Tuning a minibinder against an acyl carrier protein

The target was the acyl carrier protein of Ruminococcus gnavus, or a domain of it: MRYRNMEIENEIRKIVCSHVDVVLDPDKIQNNGTFDLLGINSINFIRIIIELEEKYSCEFDIDMLSFDAYPNFGEFVKYVKSIVPEN

The starting binder was a 94-residue miniprotein: MAREISIDEIFEELFEVAESREELRQIYRIAQQALKRALRRGERSEEIDFLVAFLQAFDRAGFDNLTPEELRRQKEYMREHIERGRERRKRRRR

Predicted structure:
């Protein structure tokens, strides 16, 4: 349980870092951090979503395609976990 | 059925008729979904270029705070951006 949740969160961190222009260590992304501090925009956020959807065979709700839907990174992780098929 | 309706014509039409922040937010969401679909399908770069420019204009404008005059100006900015992209492509040979 805890191991699987950490794997998903770590993958999310890696995928986010791979699509931003700012060089970040995935481990340095703070759960209370906002996406605008990460160099996220509408375009690279959609690319992040596509990669997550492909990796986990899930689909984001249309209302959740904007980084503005998430108060911080931790809330983004919670949403992704909620739509990823478990087991 | 006599002519194809391009994605920029669709979004320009939706944008022109929008009268409220909620309608503008819906257009933004539809554009995000359209971009996602275009990128996943490997659609033509023209549609991706338009959707990128459209979403960038929304991001820059922050439509939540626009007056009617500012909204009109952003619509014109978006139209000019799309037209410049079309003219640049016309001049290039394949």
């Amino acid at each position: 349980m805890r191991y699987r949740n950490m794997e998903i969160e770590n993958e999310i961190r890696k995928i986010v870092c791979s699509h931003v222009d700012v060089v970040l260590d995935p481990d340095k992304i703070q759960n209370n951090g906002t996406f605008d501090l990460l160099g996220i925009n509408s375009i690279n956020f959609i690319r992040i979503i596509i990669e997550l959807e492909e990796k986990y065979s899930c689909e984001f709700d249309i209302d959740m395609l904007s980084f503005d839907a998430y108060p911080n990174f931790g809330e983004f992780v919670k949403y992704v976990k909620s739509i990823v098929p478990e087991n | 059925m006599a002519r194809e309706i391009s994605i920029d014509e669709i979004f320009e039409e939706l944008f022109e008729v929008a009268e409220s922040r909620e309608e503008l937010r819906q257009i933004y969401r539809i554009a995000q979904q359209a971009l996602k679909r275009a990128l996943r399908r490997g659609e033509r770069s023209e549609e991706i270029d338009f959707l990128v420019a459209f979403l960038q204009a929304f991001d820059r404008a922050g439509f939540d705070n626009l007056t009617p005059e500012e909204l009109r100006r952003q619509k014109e900015y978006m139209r000019e951006h799309i037209e410049r992209g079309r003219e640049r492509r016309k001049r290039r040979r394949r």

The site combined the target's hydrophobic Ile43, Ile46, Ile50, Ile62 and Leu65 with polar neighbours such as Ser42, Glu53 and Asp63. The binder met it with its second and third helices. All structures and binding effects here were computed, not measured. Each design added mutations to the best binder so far, called the template.

The predicted outcome of p.Leu24Met with p.Tyr28Lys was a gain in binding. Binder Tyr28 had hydrogen-bonded to target Ser42, whereas lysine formed a salt bridge with target Asp68. Position 24 made no steady contact either way, so the charge pairing was the likelier cause, though it was not tested alone. Both mutations entered the template.

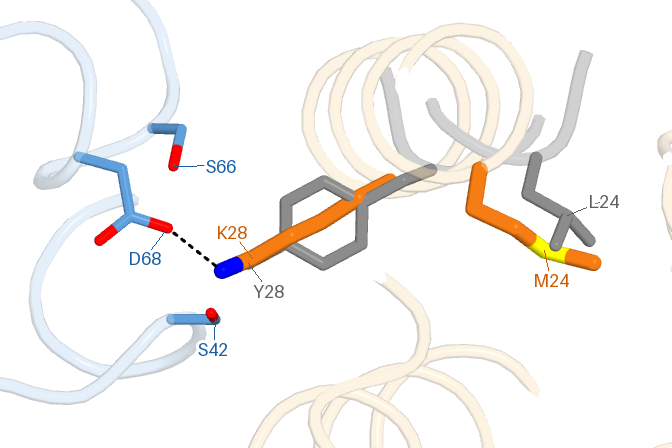
p.Tyr28Lys and p.Leu24Met with target Ser42, Ser66 and Asp68; old side chains are gray, new ones orange and target residues blue. Dashes in these pictures mark polar contacts in a single prediction; the text counts only contacts that most of the models share.

After p.Gln32Leu, the modelled interface was plausibly more stable. Glutamine, on helix 2, had hydrogen-bonded to the backbone of target Ser42 and Leu65. Leucine gave up those bonds but still packed against target Ile46, Leu65 and Ser66, suggesting that this largely greasy spot preferred a nonpolar occupant. Leu32 was carried forward.

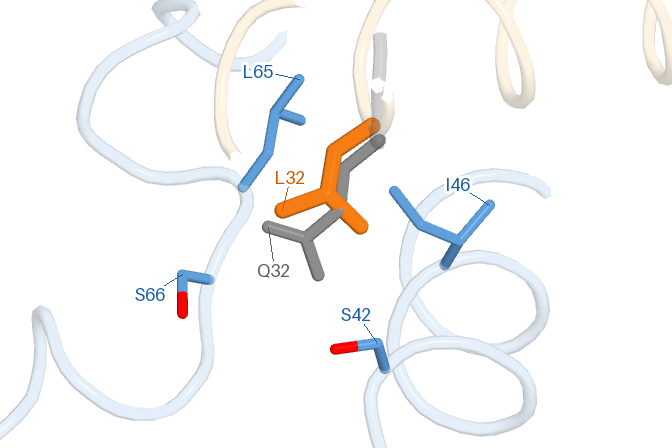
p.Gln32Leu with target Ser42, Ile46, Leu65 and Ser66.

With p.Leu32Tyr, the predicted complex seemed far more loosely bound. Tyrosine hydrogen-bonded to target Glu53 but left Ile46 and Ser66, while binder Leu55 and Asp59 lost contacts on helix 3. The ring was probably too bulky, and the template kept leucine.

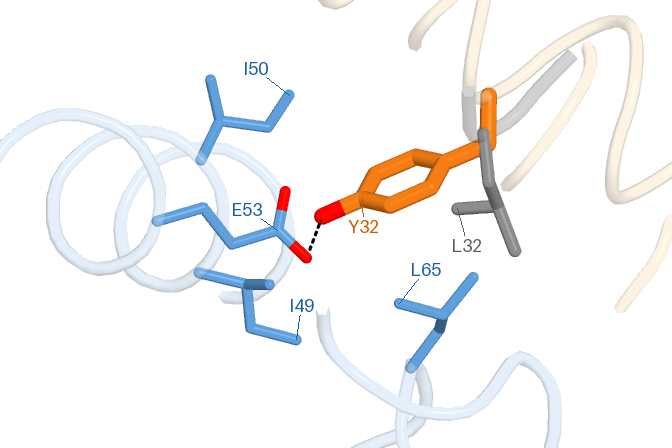
p.Leu32Tyr with target Ile49, Ile50, Glu53 and Leu65, the old binder laid onto the new pose.

For p.Gln56Ser, the prediction was no real change in binding. Both side chains only grazed target Ile43 from helix 3, so there seemed little to lose. The template stood.

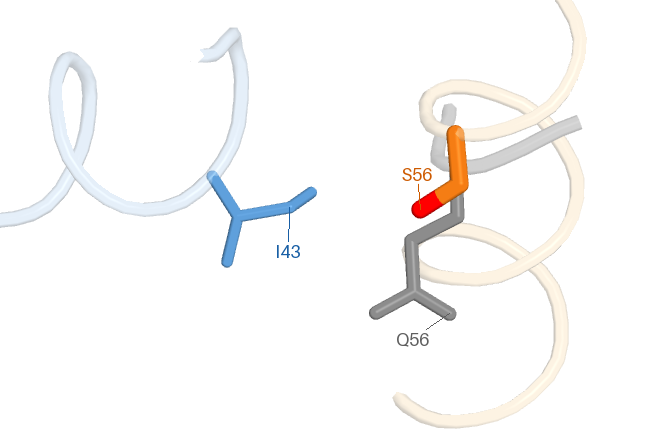
p.Gln56Ser with target Ile43.

The computed interface after p.Lys28Tyr and p.Leu35Glu was plausibly much less stable. Position 28 traded its salt bridge to target Asp68 for contact with Ser66. Binder Leu35 had rested on target Ile46, which glutamate hardly reached. Putting a charge beside hydrophobic residues may have compounded the lost bridge, and neither mutation was kept.

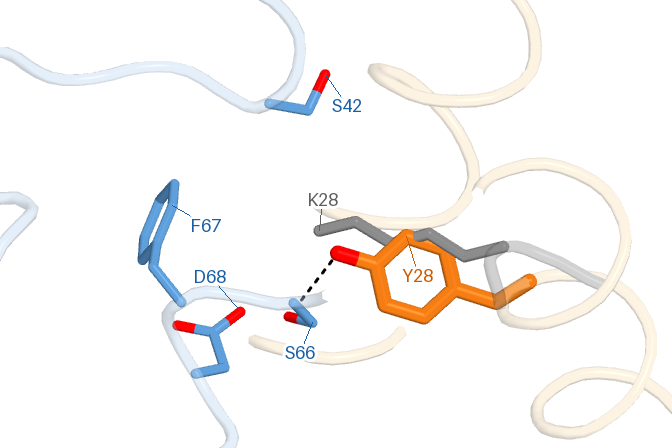
p.Lys28Tyr with target Ser42, Ser66, Phe67 and Asp68.

With p.Arg40Thr and p.Asp59Ala, the modelled complex seemed more loosely bound. Binder Arg40 had lain against target Ile50 and paired with Glu53, while binder Asp59 had hydrogen-bonded to the side chain and backbone of target Ser42. The shorter replacements made none of these polar bonds. Either loss could have mattered, and both mutations were dropped.

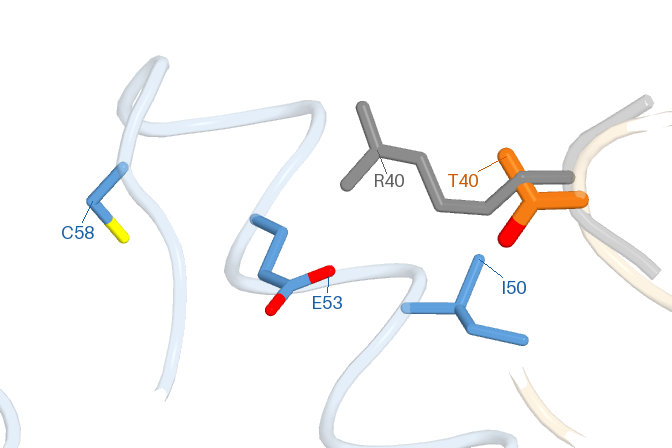
p.Arg40Thr with target Ile50, Glu53 and Cys58.

The expected outcome of p.Ile30Val with p.Lys36Arg was essentially unchanged binding. Valine lost a faint contact with target Ile62. Arginine preserved lysine's salt bridge to target Glu53 and also reached Glu59, Leu65 and the Phe60 backbone, but binder Arg40 came off target Ile50. The gains and losses perhaps cancelled, and the template stayed.

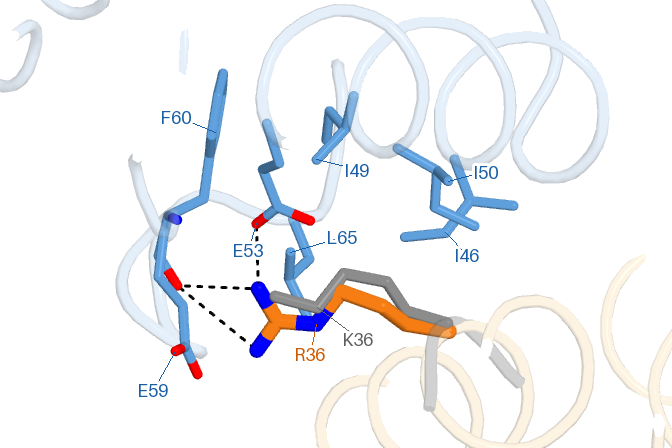
p.Lys36Arg with target Ile46, Ile50, Glu53, Glu59, Phe60 and Leu65.

After p.Leu32Tyr with p.Leu55Val, the predicted interface was plausibly less stable. The binder shifted, and its Lys28 and Arg29 lost their salt bridges. Tyrosine now touched target Ile46 and Leu65, but valine lost leucine's contact with target Ser42 and Ile43. The shift may have accommodated the ring at a price. The pair was discarded.

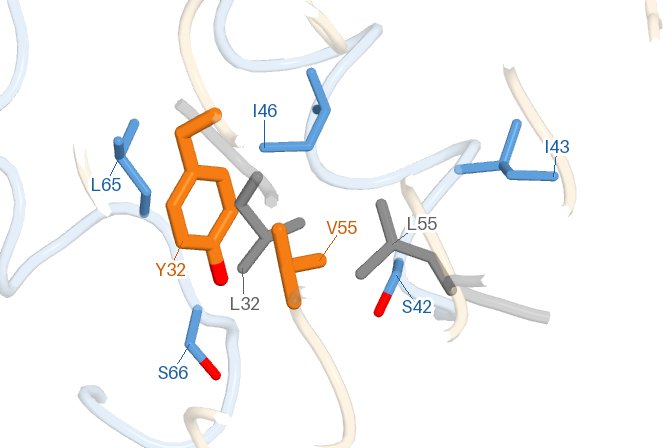
p.Leu32Tyr and p.Leu55Val with target Ser42, Ile43, Ile46, Leu65 and Ser66.

With p.Leu32Pro, p.Lys36Asn, p.Arg37Tyr and p.Gln56Ile, the computed complex seemed far more loosely bound. It could not be placed reliably, so new contacts were unknown. Proline may have disrupted helix 2, and asparagine lacked the charge that had paired with target Glu53. Nothing was retained.

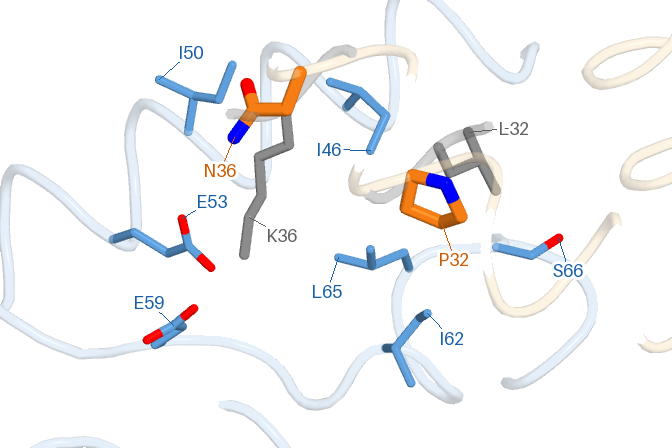
p.Lys36Asn and p.Leu32Pro laid onto the earlier pose, with target Ile46, Ile50, Glu53 and Leu65.

The predicted outcome of p.Leu32Phe with p.Leu35Trp was a large loss of binding, again without a dependable pose. Both leucines had packed against target Ile46, and two aromatic side chains presumably overcrowded that spot. The leucines stayed.

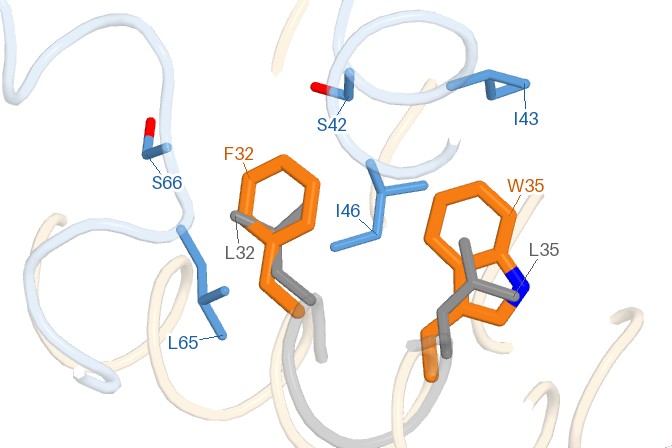
p.Leu32Phe and p.Leu35Trp with target Ser42, Ile43, Ile46, Leu65 and Ser66.

After p.Ile30Leu with p.Lys36Arg, the modelled interface was plausibly as stable as before. Position 30 still only brushed target Ile62. Arginine again reached target Glu59 and Phe60, while binder Leu32 and Arg40 lost packing. Its extra reach brought no apparent benefit, and the template was unchanged.

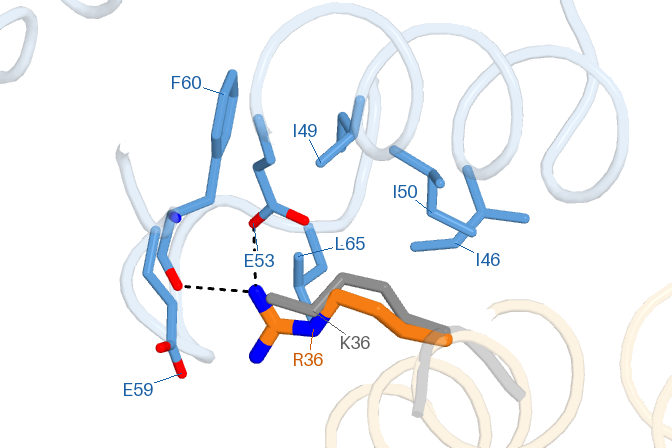
p.Lys36Arg with target Ile46, Ile50, Glu53, Glu59, Phe60 and Leu65.

With p.Ile5Ala, p.Glu12Asn, p.Ser20Thr and p.Ser45Asn, the predicted complex seemed more tightly bound. Position 12 lay in helix 1 and the others in loops, and none steadily touched the target before or after. The contacts did not explain the gain. All four joined the template.

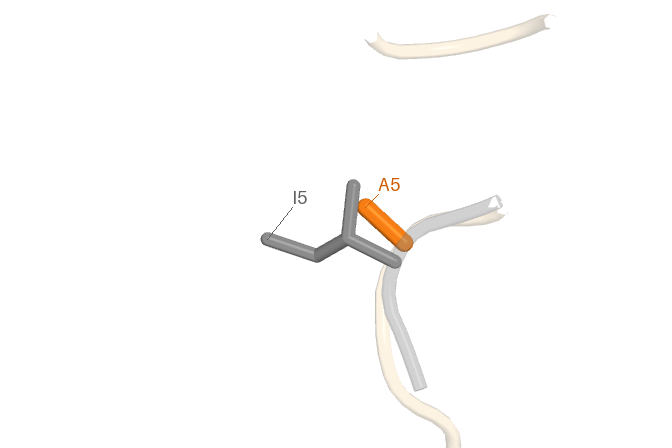
p.Ile5Ala, with no target residue close enough to draw.

For p.Ile82Leu, the computed result was no real change in binding. This conservative swap on helix 4 made no steady target contact in either form, and it was not adopted.

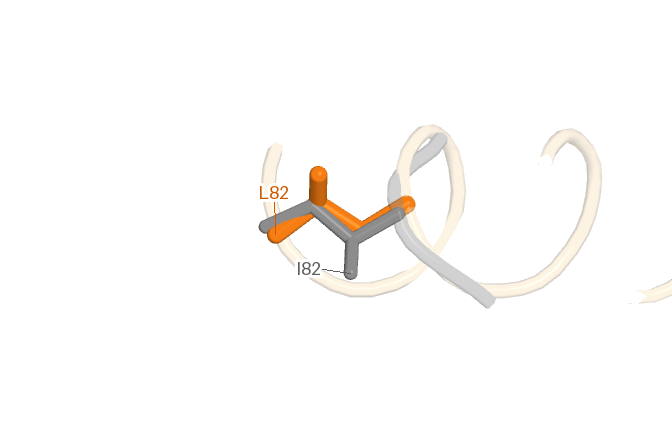
p.Ile82Leu, the old binder laid onto the new pose, with no target residue close enough to draw.

The predicted interface after p.Ile30Phe, p.Arg40Gly, p.Val52Ala and p.Leu55Ile was plausibly less stable. Phenylalanine gained packing on target Ile62, and isoleucine maintained contact with Ile43. However, glycine forfeited the salt bridge to target Glu53, and alanine scarcely reached Ile43. Those losses probably outweighed the gain, and the set was dropped.

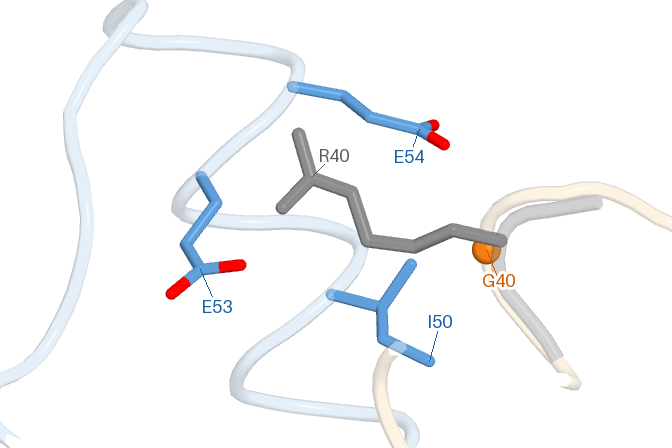
p.Arg40Gly with target Ile50, Glu53 and Glu54.

With p.Lys28Arg and p.Asp59Tyr, the modelled complex seemed much more loosely bound. Arginine preserved the bridge to target Asp68, but tyrosine abandoned aspartate's hydrogen bonds to target Ser42 and leaned on Phe67. Binder Leu55 also left target Ile43. Position 59 was the likelier culprit, though neither mutation was isolated or kept.

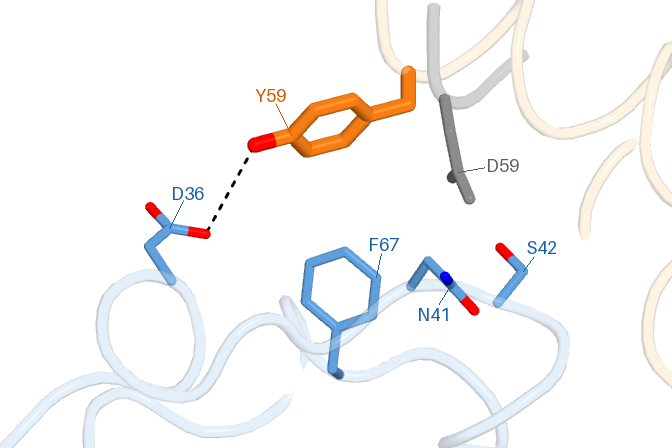
p.Asp59Tyr with target Asp36, Asn41, Ser42 and Phe67.

The expected outcome of p.Leu32Pro, p.Gln33Gly, p.Leu39Tyr and p.Arg40Glu was a steep loss of binding. Tyrosine added contact with target Ile46, but proline and glycine, both poor helix formers, surrendered most of the packing around target Ile62 and Leu65. Glutamate replaced the salt bridge to target Glu53 with a likely repulsion. The template stood.

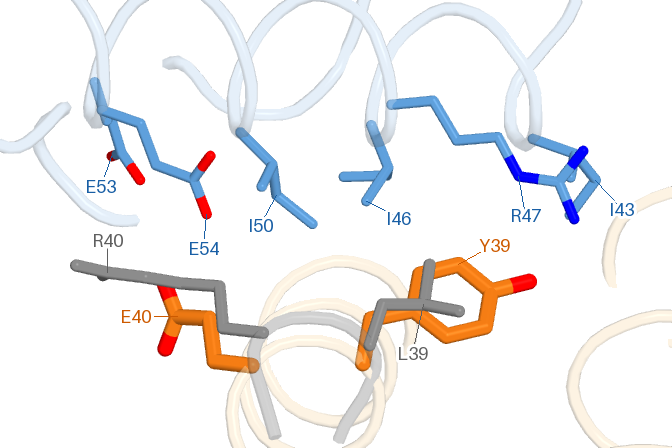
p.Leu39Tyr and p.Arg40Glu with target Ile46, Arg47, Ile50 and Glu53.

After p.Leu32Phe alone, the computed interface was plausibly far less stable. Phenylalanine touched all of leucine's partners plus target Ser42, yet binder Leu55 lost target Ile43, as it had with tyrosine here. A ring may have wedged helix 3 away, so hydrophobicity alone seemed insufficient. Leucine remained.

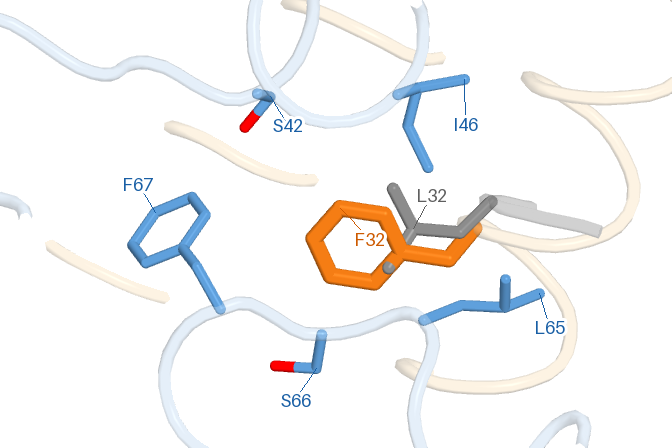
p.Leu32Phe with target Ser42, Ile46, Leu65, Ser66 and Phe67.

With p.Leu32Ile, p.Leu35Met, p.Leu39Phe and p.Leu55Glu, the predicted complex seemed far more loosely bound. Isoleucine lost target Ser66, methionine spread toward Ser42 and Ile43, and phenylalanine moved off Ile50 toward Ile43 and Ile46. Glutamate exchanged packing on target Ile43 for hydrogen bonds to Ser42. The rearranged surface perhaps fitted poorly, and none of these mutations was kept.

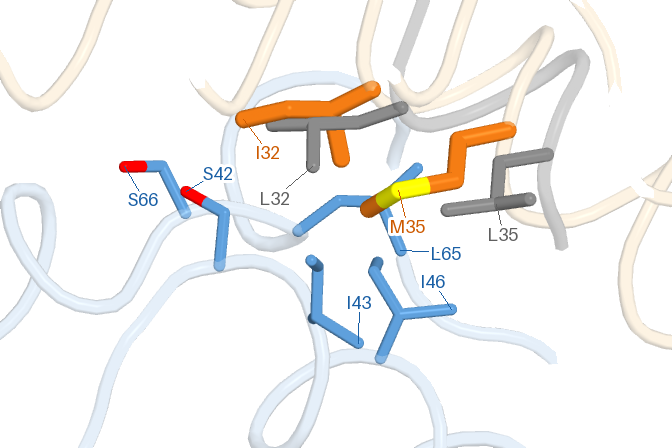
p.Leu32Ile and p.Leu35Met with target Ser42, Ile43, Ile46, Leu65 and Ser66.

The best design overall carried p.Ile5Ala, p.Glu12Asn, p.Ser20Thr, p.Leu24Met, p.Tyr28Lys, p.Gln32Leu and p.Ser45Asn. It had a confidently modelled interface and was predicted to bind far better than the starting binder.

Its sequence was: MAREASIDEIFNELFEVAETREEMRQIKRIALQALKRALRRGERNEEIDFLVAFLQAFDRAGFDNLTPEELRRQKEYMREHIERGRERRKRRRR

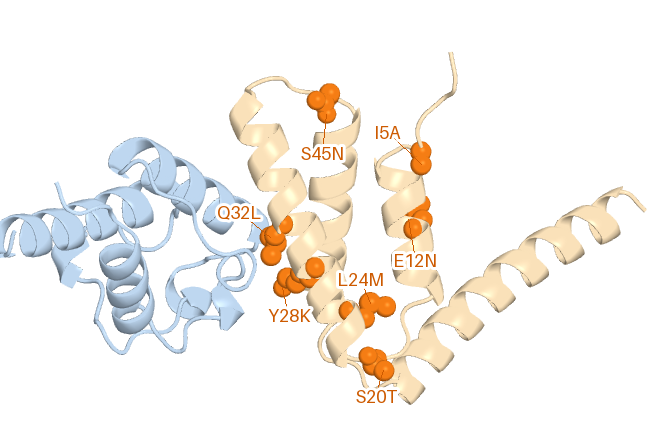
The final complex, with the target pale blue, the binder pale orange and side chains that differ from the start as orange spheres.

The predictions favoured a moderately sized hydrophobic centre. The clearest preference was for binder Leu32 against target Ile46, Leu65 and Ser66, where it beat glutamine, phenylalanine and tyrosine in single swaps. Around it, binder Leu35 covered target Ile46, Leu39 met Arg47 and Ile50, Val52 and Leu55 covered Ile43, and Gln33 lay against Ile62 and Leu65.

At the rim, the favoured designs matched positive charges to the target's acids: binder Lys28 to Asp68, Arg29 to Asp63, and Arg40 and either lysine or arginine at 36 to Glu53. Binder Asp59 supplied hydrogen bonds to target Ser42. Most of these preferences rested on grouped mutations or unchanged contacts, so they were less certain.

The predictions argued against aromatic rings at 32 and, more tentatively, against proline in helix 2, acids at 35, 40 or 55, and replacing Asp59. Extra contacts did not by themselves improve predicted binding when they came at the expense of existing packing.